Client: The target is a Sel1 repeat family protein, or possibly one domain of it: MARFEINNAEHAGMGPQTITSDVFFQMGINHSIGRGVPADMVAAHMWFNLAAAQGNREAIRYRQEISQEMSASEIAEAQRHAREWLYRH

The starting minibinder is: MPLTPKEKADKEIEKFVEKVKKDIGKKNAEELKIALKFAFGWAAEAKDLSAMENVRKMALESLKKDDKKEFSEALDKVYEEYKEYLESQ

Backbone model:
């Protein structure tokens, strides 16, 4: 059984969490707190956008929290990066 | 026609995923392939070796402990190919 499976299968109102969404969510967490990488709110926001697009409901909440510390231009940049990755990949 | 650095790195992800497929199953292996190509690709394009190592460690920790050396070696090859992709930009 892969560790990338959603450990919390009880998320009501959401489809199954995928390994993809969990990886993106963890990348978002790591960048928001600087875990193993320098803290980078634009990168964190981008990763949370990608996780949310894959159905990760917690990513929506975390994105909202970090947005309070970001400028509008930083948020726009993060959203553009997320769209570019989704469209290309 | 020769493979681009990105294509070579992505193929190394496919080799790694095939090694772990028996442990995590076909569906989870496909999900992992998608997630790691995105995460490693992002780190390479950002020229961020710290993020790349973070992705490598996250992938390794997600797997069963008793196969770590084989998986660690396969992930080292993935890391080196994405580092070459990083350097090609």
């Amino acid at each position: 059984m892969a560790r990338f499976e959603i450990n919390n299968a009880e998320h009501a109102g959401m489809g199954p969490q995928t390994i993809t969404s969990d990886v993106f969510f963890q990348m978002g967490i790591n960048h928001s707190i600087g875990r193993g990488v320098p803290a980078d709110m634009v990168a964190a926001h981008m990763w949370f956008n990608l996780a949310a697009a894959q159905g990760n409901r917690e990513a929506i909440r975390y994105r909202q929290e970090i947005s309070q510390e970001m400028s509008a231009s930083e948020i726009a940049e993060a959203q553009r990066h997320a769209r570019e990755w989704l469209y290309r990949h | 026609m020769p493979l681009t650095p990105k294509e070579k790195a992505d193929k190394e992800i496919e080799k790694f995923v095939e090694k772990v497929k028996k442990d995590i199953g076909k569906k989870n292996a496909e999900e992992l392939k998608i997630a790691l190509k995105f995460a490693f690709g992002w780190a390479a394009e950002a020229k961020d070796l710290s993020a790349m190592e973070n992705v490598r460690k996250m992938a390794l920790e997600s797997l069963k402990k008793d196969d770590k050396k084989e998986f660690s070696e396969a992930l080292d090859k993935v890391y080196e190919e994405y580092k070459e992709y990083l350097e090609s930009q």

Where do they meet?

Consultant: Along the binder's second and third helices. On helix 2, N28, E31, L32 and A35 gather around target I19 and T20, while W42 lies against target H31, A43, M46, W47 and W85. Helix 3 covers target Q26, M27, N30 and the loop around V37. All structures here are computed models, and the binding outcomes are predictions drawn from them, not measurements.

Client: The first round is M58Y, in helix 3, where methionine rests on target Q26 and M27. Does it damage binding?

Consultant: It does; predicted binding suffers. No reliable pose emerges, so a poor fit for the large ring is only a guess. The start remains the parent sequence, the best design so far, on which each mutation is made.

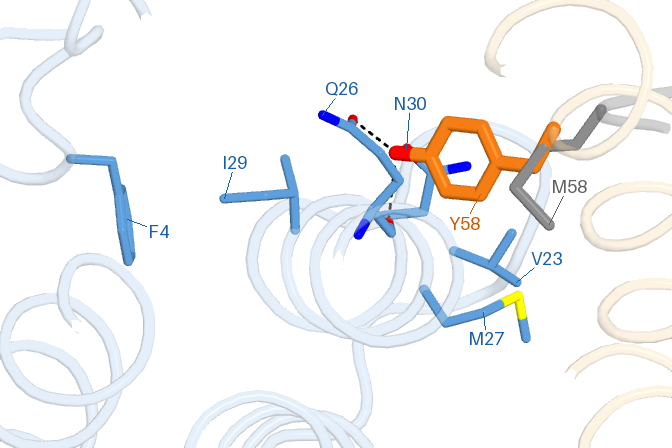
M58Y near target Q26, M27 and N30, with the old side chain gray, the new one orange and target residues blue. In every panel, a dashed line is a polar contact in that particular model; a bond that most other predictions lack is treated as absent in the text.

Client: What verdict would you give M58I, replacing that same methionine?

Consultant: Very favourable; predicted binding rises sharply. Isoleucine keeps target Q26 and M27 and adds V23, while binder N54 gains contact with target M27. A compact, branched hydrophobic group seems to fit this patch better than methionine or tyrosine. M58I joins the parent sequence.

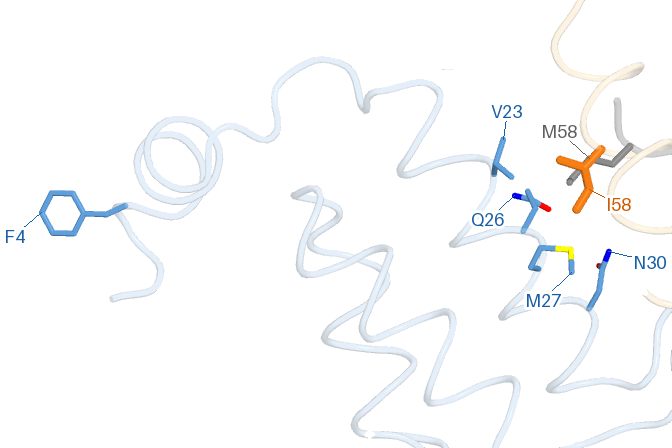
M58I beside target V23, Q26 and M27.

Client: S50, in helix 3, grazes target G36, V37 and P38. Classify S50M as affinity-enhancing, affinity-reducing or neutral.

Consultant: Neutral, by prediction. Methionine settles against target V37 and P38, and binder A35 reaches target F24, but the extra packing seems to offer little. Serine stays.

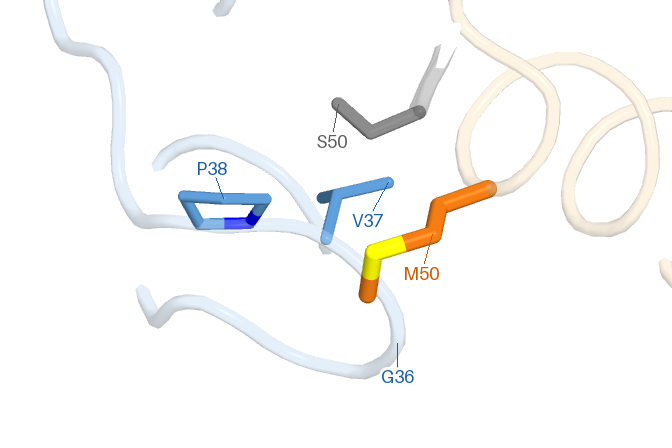
S50M beside target G36, V37 and P38.

Client: E31, in helix 2, touches target T18, hydrogen-bonds to the backbone of target I19, and bonds through its own backbone to target T20. Is E31A harmful or helpful?

Consultant: Harmful, the models suggest. Only the bond to target T20 survives. Losing a side chain that can hydrogen-bond is the likely cost, so glutamate stays.

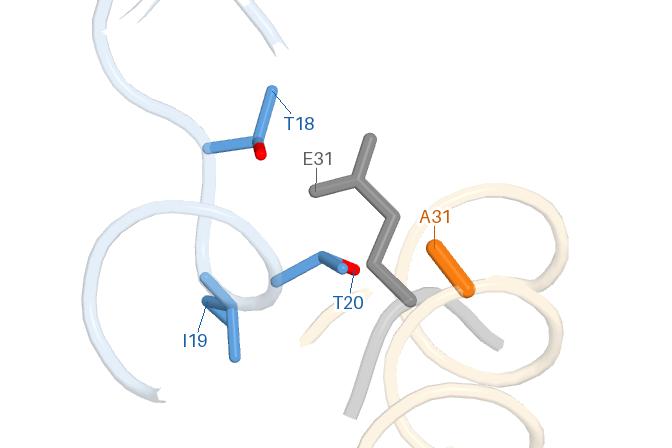
E31A beside target T18, I19 and T20.

Client: N54, in helix 3, lies against target M27, N30 and V37, hydrogen-bonding to N30 and the R35 backbone. Assess whether N54G damages binding.

Consultant: It does; predicted binding suffers badly. Glycine holds no steady contact, and a salt bridge from binder E45 to target R88 disappears. Asparagine's amide probably ties the binder to both helix and loop of the target, and glycine may also loosen helix 3.

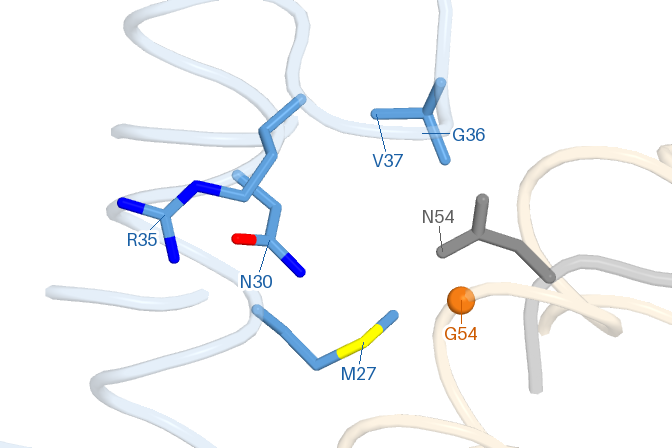
N54G beside target M27, N30, R35 and V37.

Client: I34, in helix 2, has no lasting target contact. What is your verdict on I34G?

Consultant: Favourable; predicted binding goes up. Glycine only brushes target W85, but its surroundings rearrange. Binder I24 meets target I19, the binder's L32 backbone bonds to target T20, and binder A35 trades target V23 for F24. Binder N28 and E31 stop resting on target I19 and T18, respectively. Removing bulk may let the helix seat better. I34G joins the parent sequence.

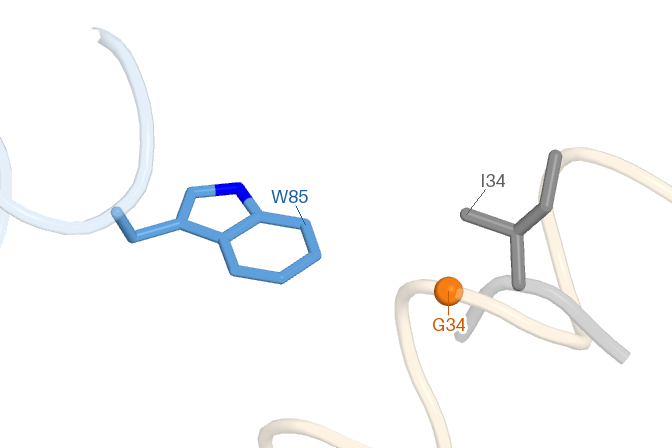
I34G beside target W85.

Client: S62, in helix 3, now hydrogen-bonds to target D22. How would you classify S62W?

Consultant: Strongly affinity-reducing, by prediction. Tryptophan still bonds to target D22 and lies against it and I19, so the contacts don't explain the drop. The ring may simply be too bulky here.

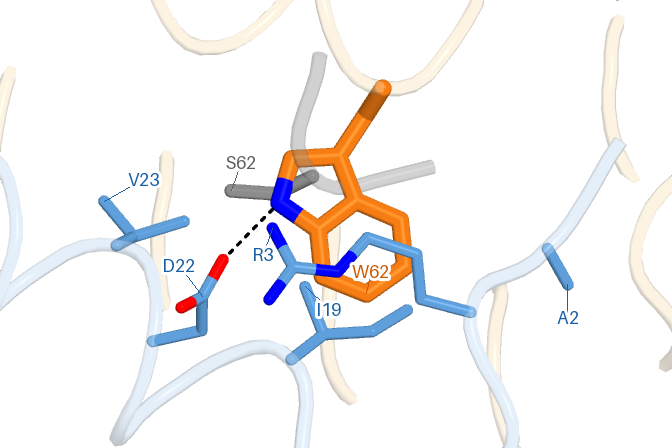
S62W beside target I19, D22 and V23.

Client: Is S50Y harmful or helpful, where serine skims the target's G36 to P38 loop?

Consultant: Neither, apparently; predicted binding is about the same. Tyrosine leans on target V37, while binder E31 loses its backbone bond to target T20. As with methionine, size seems tolerated but unrewarded, and serine stays.

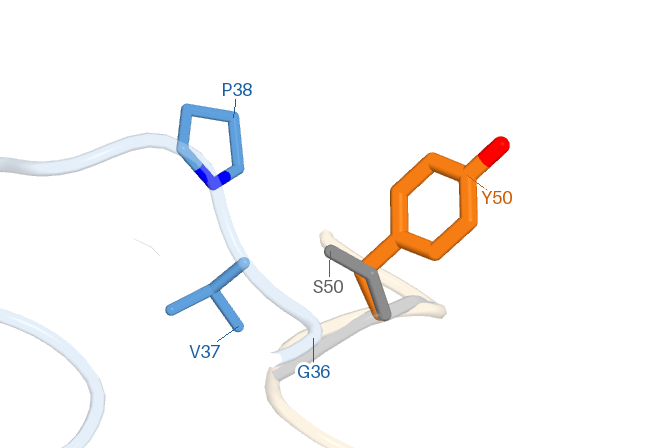
S50Y beside target G36, V37 and P38.

Client: T4 sits in a binder loop without steady target contact. Does T4S damage binding?

Consultant: It doesn't; predicted binding is stable. Serine makes no lasting contact either, as seems natural for a conservative mutation away from the interface. The parent sequence keeps threonine.

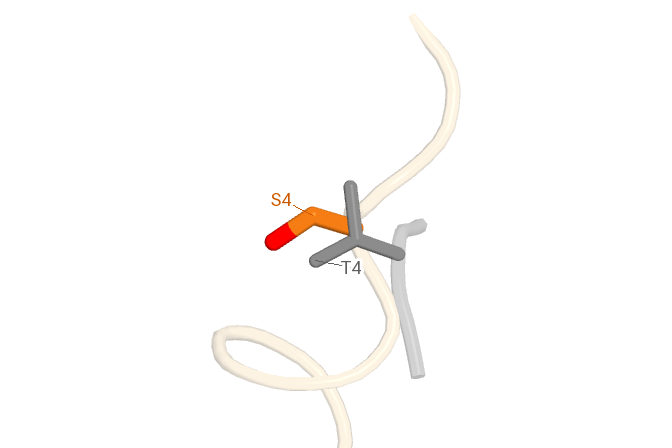
T4S, with no target residue close enough to be drawn.

Client: F38, in helix 2, now nestles among target M46, W47, L50 and W85. Your verdict on F38R?

Consultant: Very unfavourable; predicted binding falls steeply. The pose is too uncertain to assign contacts. Presumably this hydrophobic patch is a poor home for a charged group that needs water or polar partners.

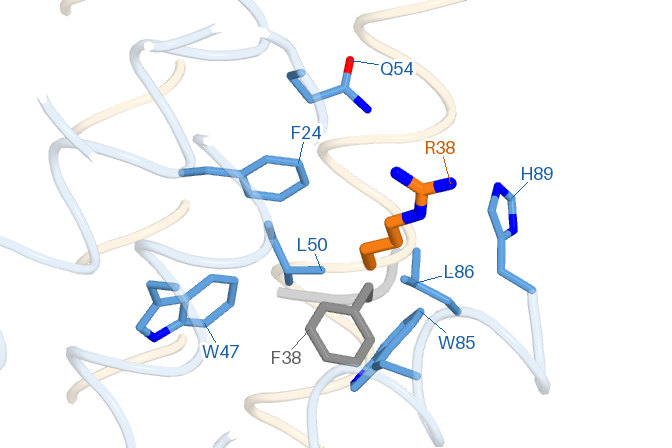
F38R near target F24, W47, L50 and W85.

Client: A35, in helix 2, sits against target T20 and F24. Classify A35W.

Consultant: Strongly affinity-reducing in the models. Tryptophan touches target T20, V23 and F24, but the binder shifts. Its E31 and L32 lose their backbone bonds to target T20, and L32 leaves target I19. The ring probably wedges apart a closely fitted region.

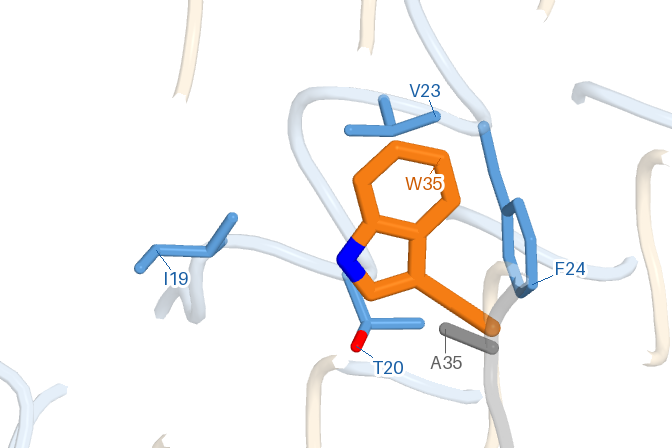
A35W beside target I19, T20, V23 and F24, with the old binder laid onto the new pose.

Client: This round is S50E, again replacing the serine that grazes target G36, V37 and P38. Harmful or helpful?

Consultant: Very harmful, by prediction. Glutamate only grazes the same residues, so contacts don't account for it. Since methionine and tyrosine are tolerated, negative charge is a likelier cause than size.

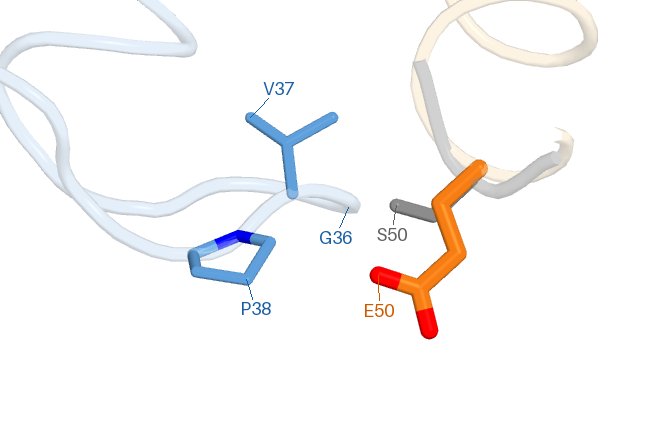
S50E beside target G36, V37 and P38.

Client: Assess whether S62K damages binding, given serine's hydrogen bond to target D22.

Consultant: It does; predicted binding suffers, although lysine forms a salt bridge with target D22. Binder N28, E31 and A35 regain earlier contacts, while binder I24 leaves target I19 and binder L32 loses its bond to target T20. The charge pair may not repay that rearrangement or the restraint of a long, flexible side chain.

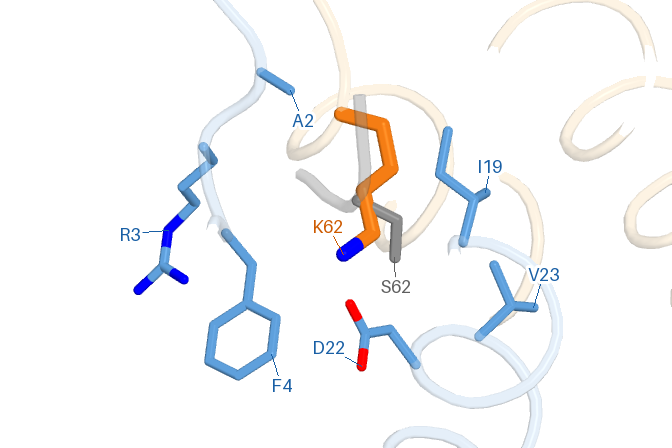
S62K beside target F4, I19, D22 and V23.

Client: A46, in helix 2, makes no steady target contact. What verdict would you give A46K?

Consultant: Favourable; predicted binding goes up. Lysine comes just within reach of target D40. Attraction between opposite charges is plausible, though such faint contact leaves the reason uncertain. A46K joins the parent sequence.

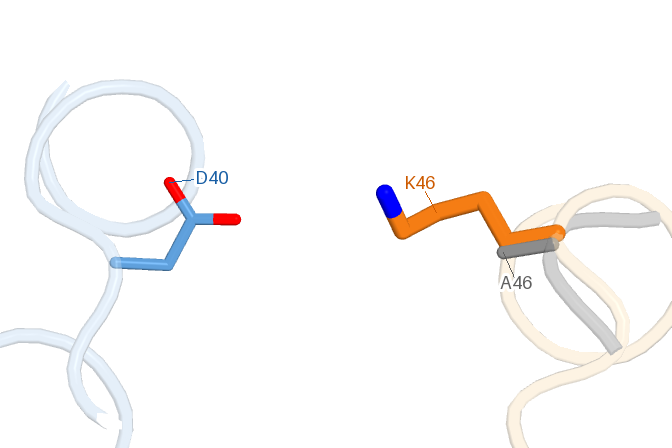
A46K beside target D40.

Client: Classify S62I, which replaces the serine bonded to target D22.

Consultant: Neutral, by prediction. Isoleucine exchanges that bond for packing against target I6 and V23, and the pose shifts. Binder N28 and E31 gain contacts around target T18 and I19, while binder I24, L32 and A35 lose some of theirs. The changes seem to cancel, so serine stays.

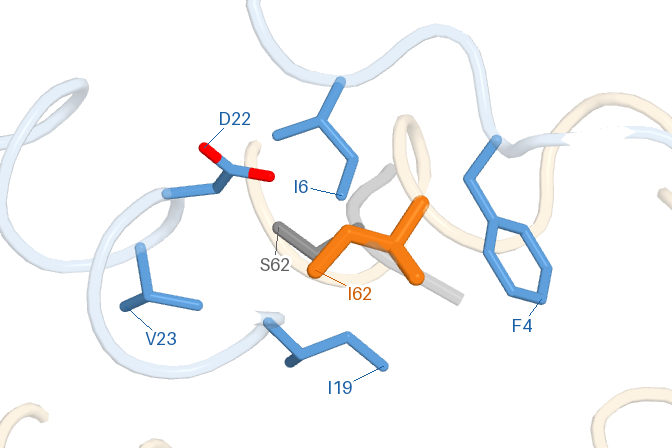
S62I beside target I6, D22 and V23.

Client: Is F38S harmful or helpful, with phenylalanine lying against target M46, W47, L50 and W85?

Consultant: Very harmful, the models suggest. Serine touches target F24 and W85 and hydrogen-bonds to the latter. Binder E45 gains a salt bridge to target R88, and binder S62 loses its bond to target D22. The new polar contacts apparently cannot replace the ring's hydrophobic packing, which also fits the arginine result.

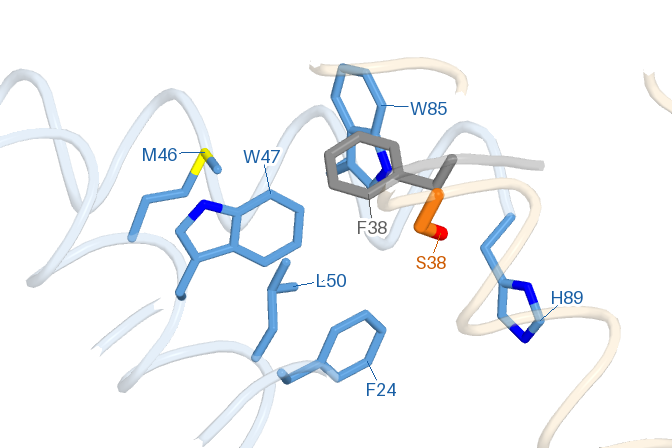
F38S near target F24, M46, W47, L50 and W85.

Client: A51, in helix 3, lightly touches target M27, H31 and V37. Does A51G damage binding?

Consultant: It does; predicted binding suffers. Binder G51 and S50 both bond to the target's G36 backbone, binder S62 rests on target D22, and binder A39 moves from target W47 to M27. However, binder W42 and N54 lose packing against target H31 and N30, respectively. Alanine's methyl may steady the helix and keep those side chains seated.

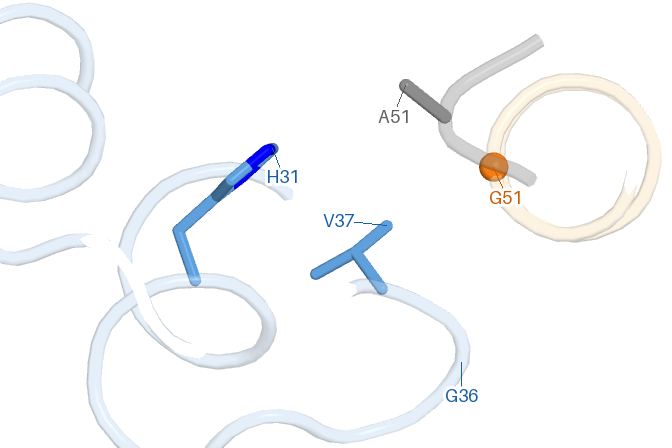
A51G beside target H31, G36 and V37.

Client: In the current parent sequence, E31 holds target T20 only through its backbone. Your verdict on E31S?

Consultant: Neutral; predicted binding is flat. Serine keeps that bond and adds a side-chain bond to target T20, while binder S62 loses its bond to target D22. That may be an even trade, and glutamate stays.

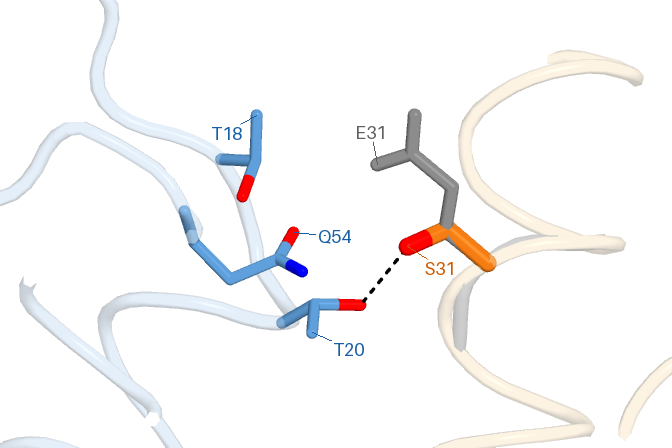
E31S beside target T18, T20 and Q54.

Client: How would you classify E31N, starting from the same backbone bond to target T20?

Consultant: Neutral in the models, so it isn't kept. Asparagine instead rests against target T20 and hydrogen-bonds to target Q54. Various polar side chains seem to serve here where alanine falls short, although that round uses an earlier parent sequence.

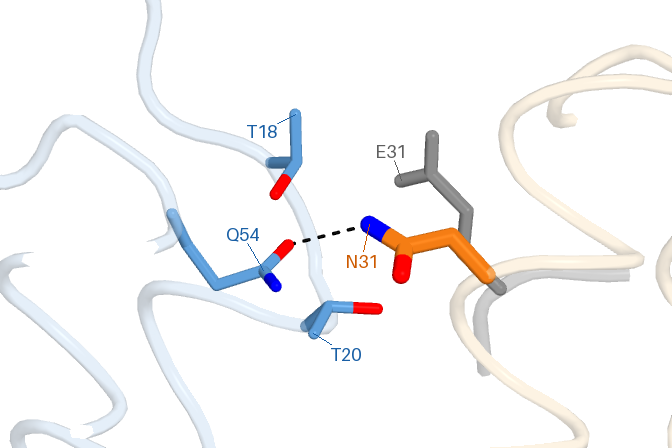
E31N beside target T18, T20 and Q54.

Client: Which design comes out best overall?

Consultant: The one carrying M58I, I34G and A46K: MPLTPKEKADKEIEKFVEKVKKDIGKKNAEELKGALKFAFGWAAEKKDLSAMENVRKIALESLKKDDKKEFSEALDKVYEEYKEYLESQ

It is predicted to bind far better than the start, and its interface is modelled with confidence.

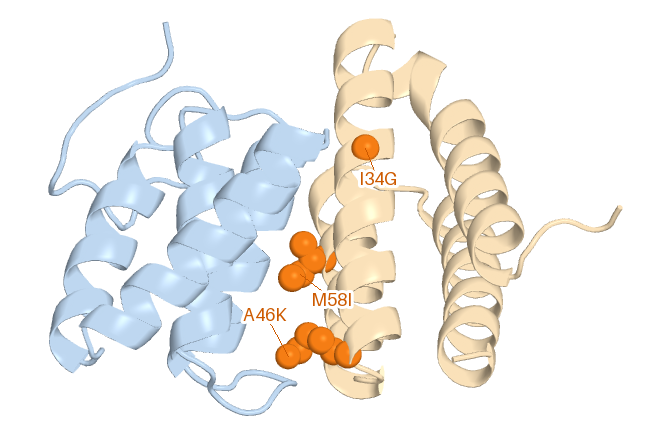
The whole final complex, target pale blue and binder pale orange, with the side chains that differ from the start as orange spheres.

Client: What does this target want from a binder?

Consultant: The predictions favour hydrophobic groups sized to fit. Binder F38 covers target M46, W47, L50 and W85, and compact, branched I58 covers target V23, Q26 and M27. Binder L32, W42 and V55 add packing, though no mutation tests them. The main polar anchor appears to be binder N54, bonding to target N30 and the R35 backbone.

Elsewhere on the binder, they favour small residues, with glycine at 34 and alanine at 35 and 51. They also favour a hydrogen-bonding side chain at 31 and lysine at 46, near target D40. Serine suffices at 50 and 62.

They argue against arginine or serine at 38, glycine at 51 or 54, glutamate at 50, lysine at 62, and large aromatic rings at 35, 58 or 62. An added contact, even a salt bridge, does not by itself improve predicted binding, so check what happens to the rest of the interface.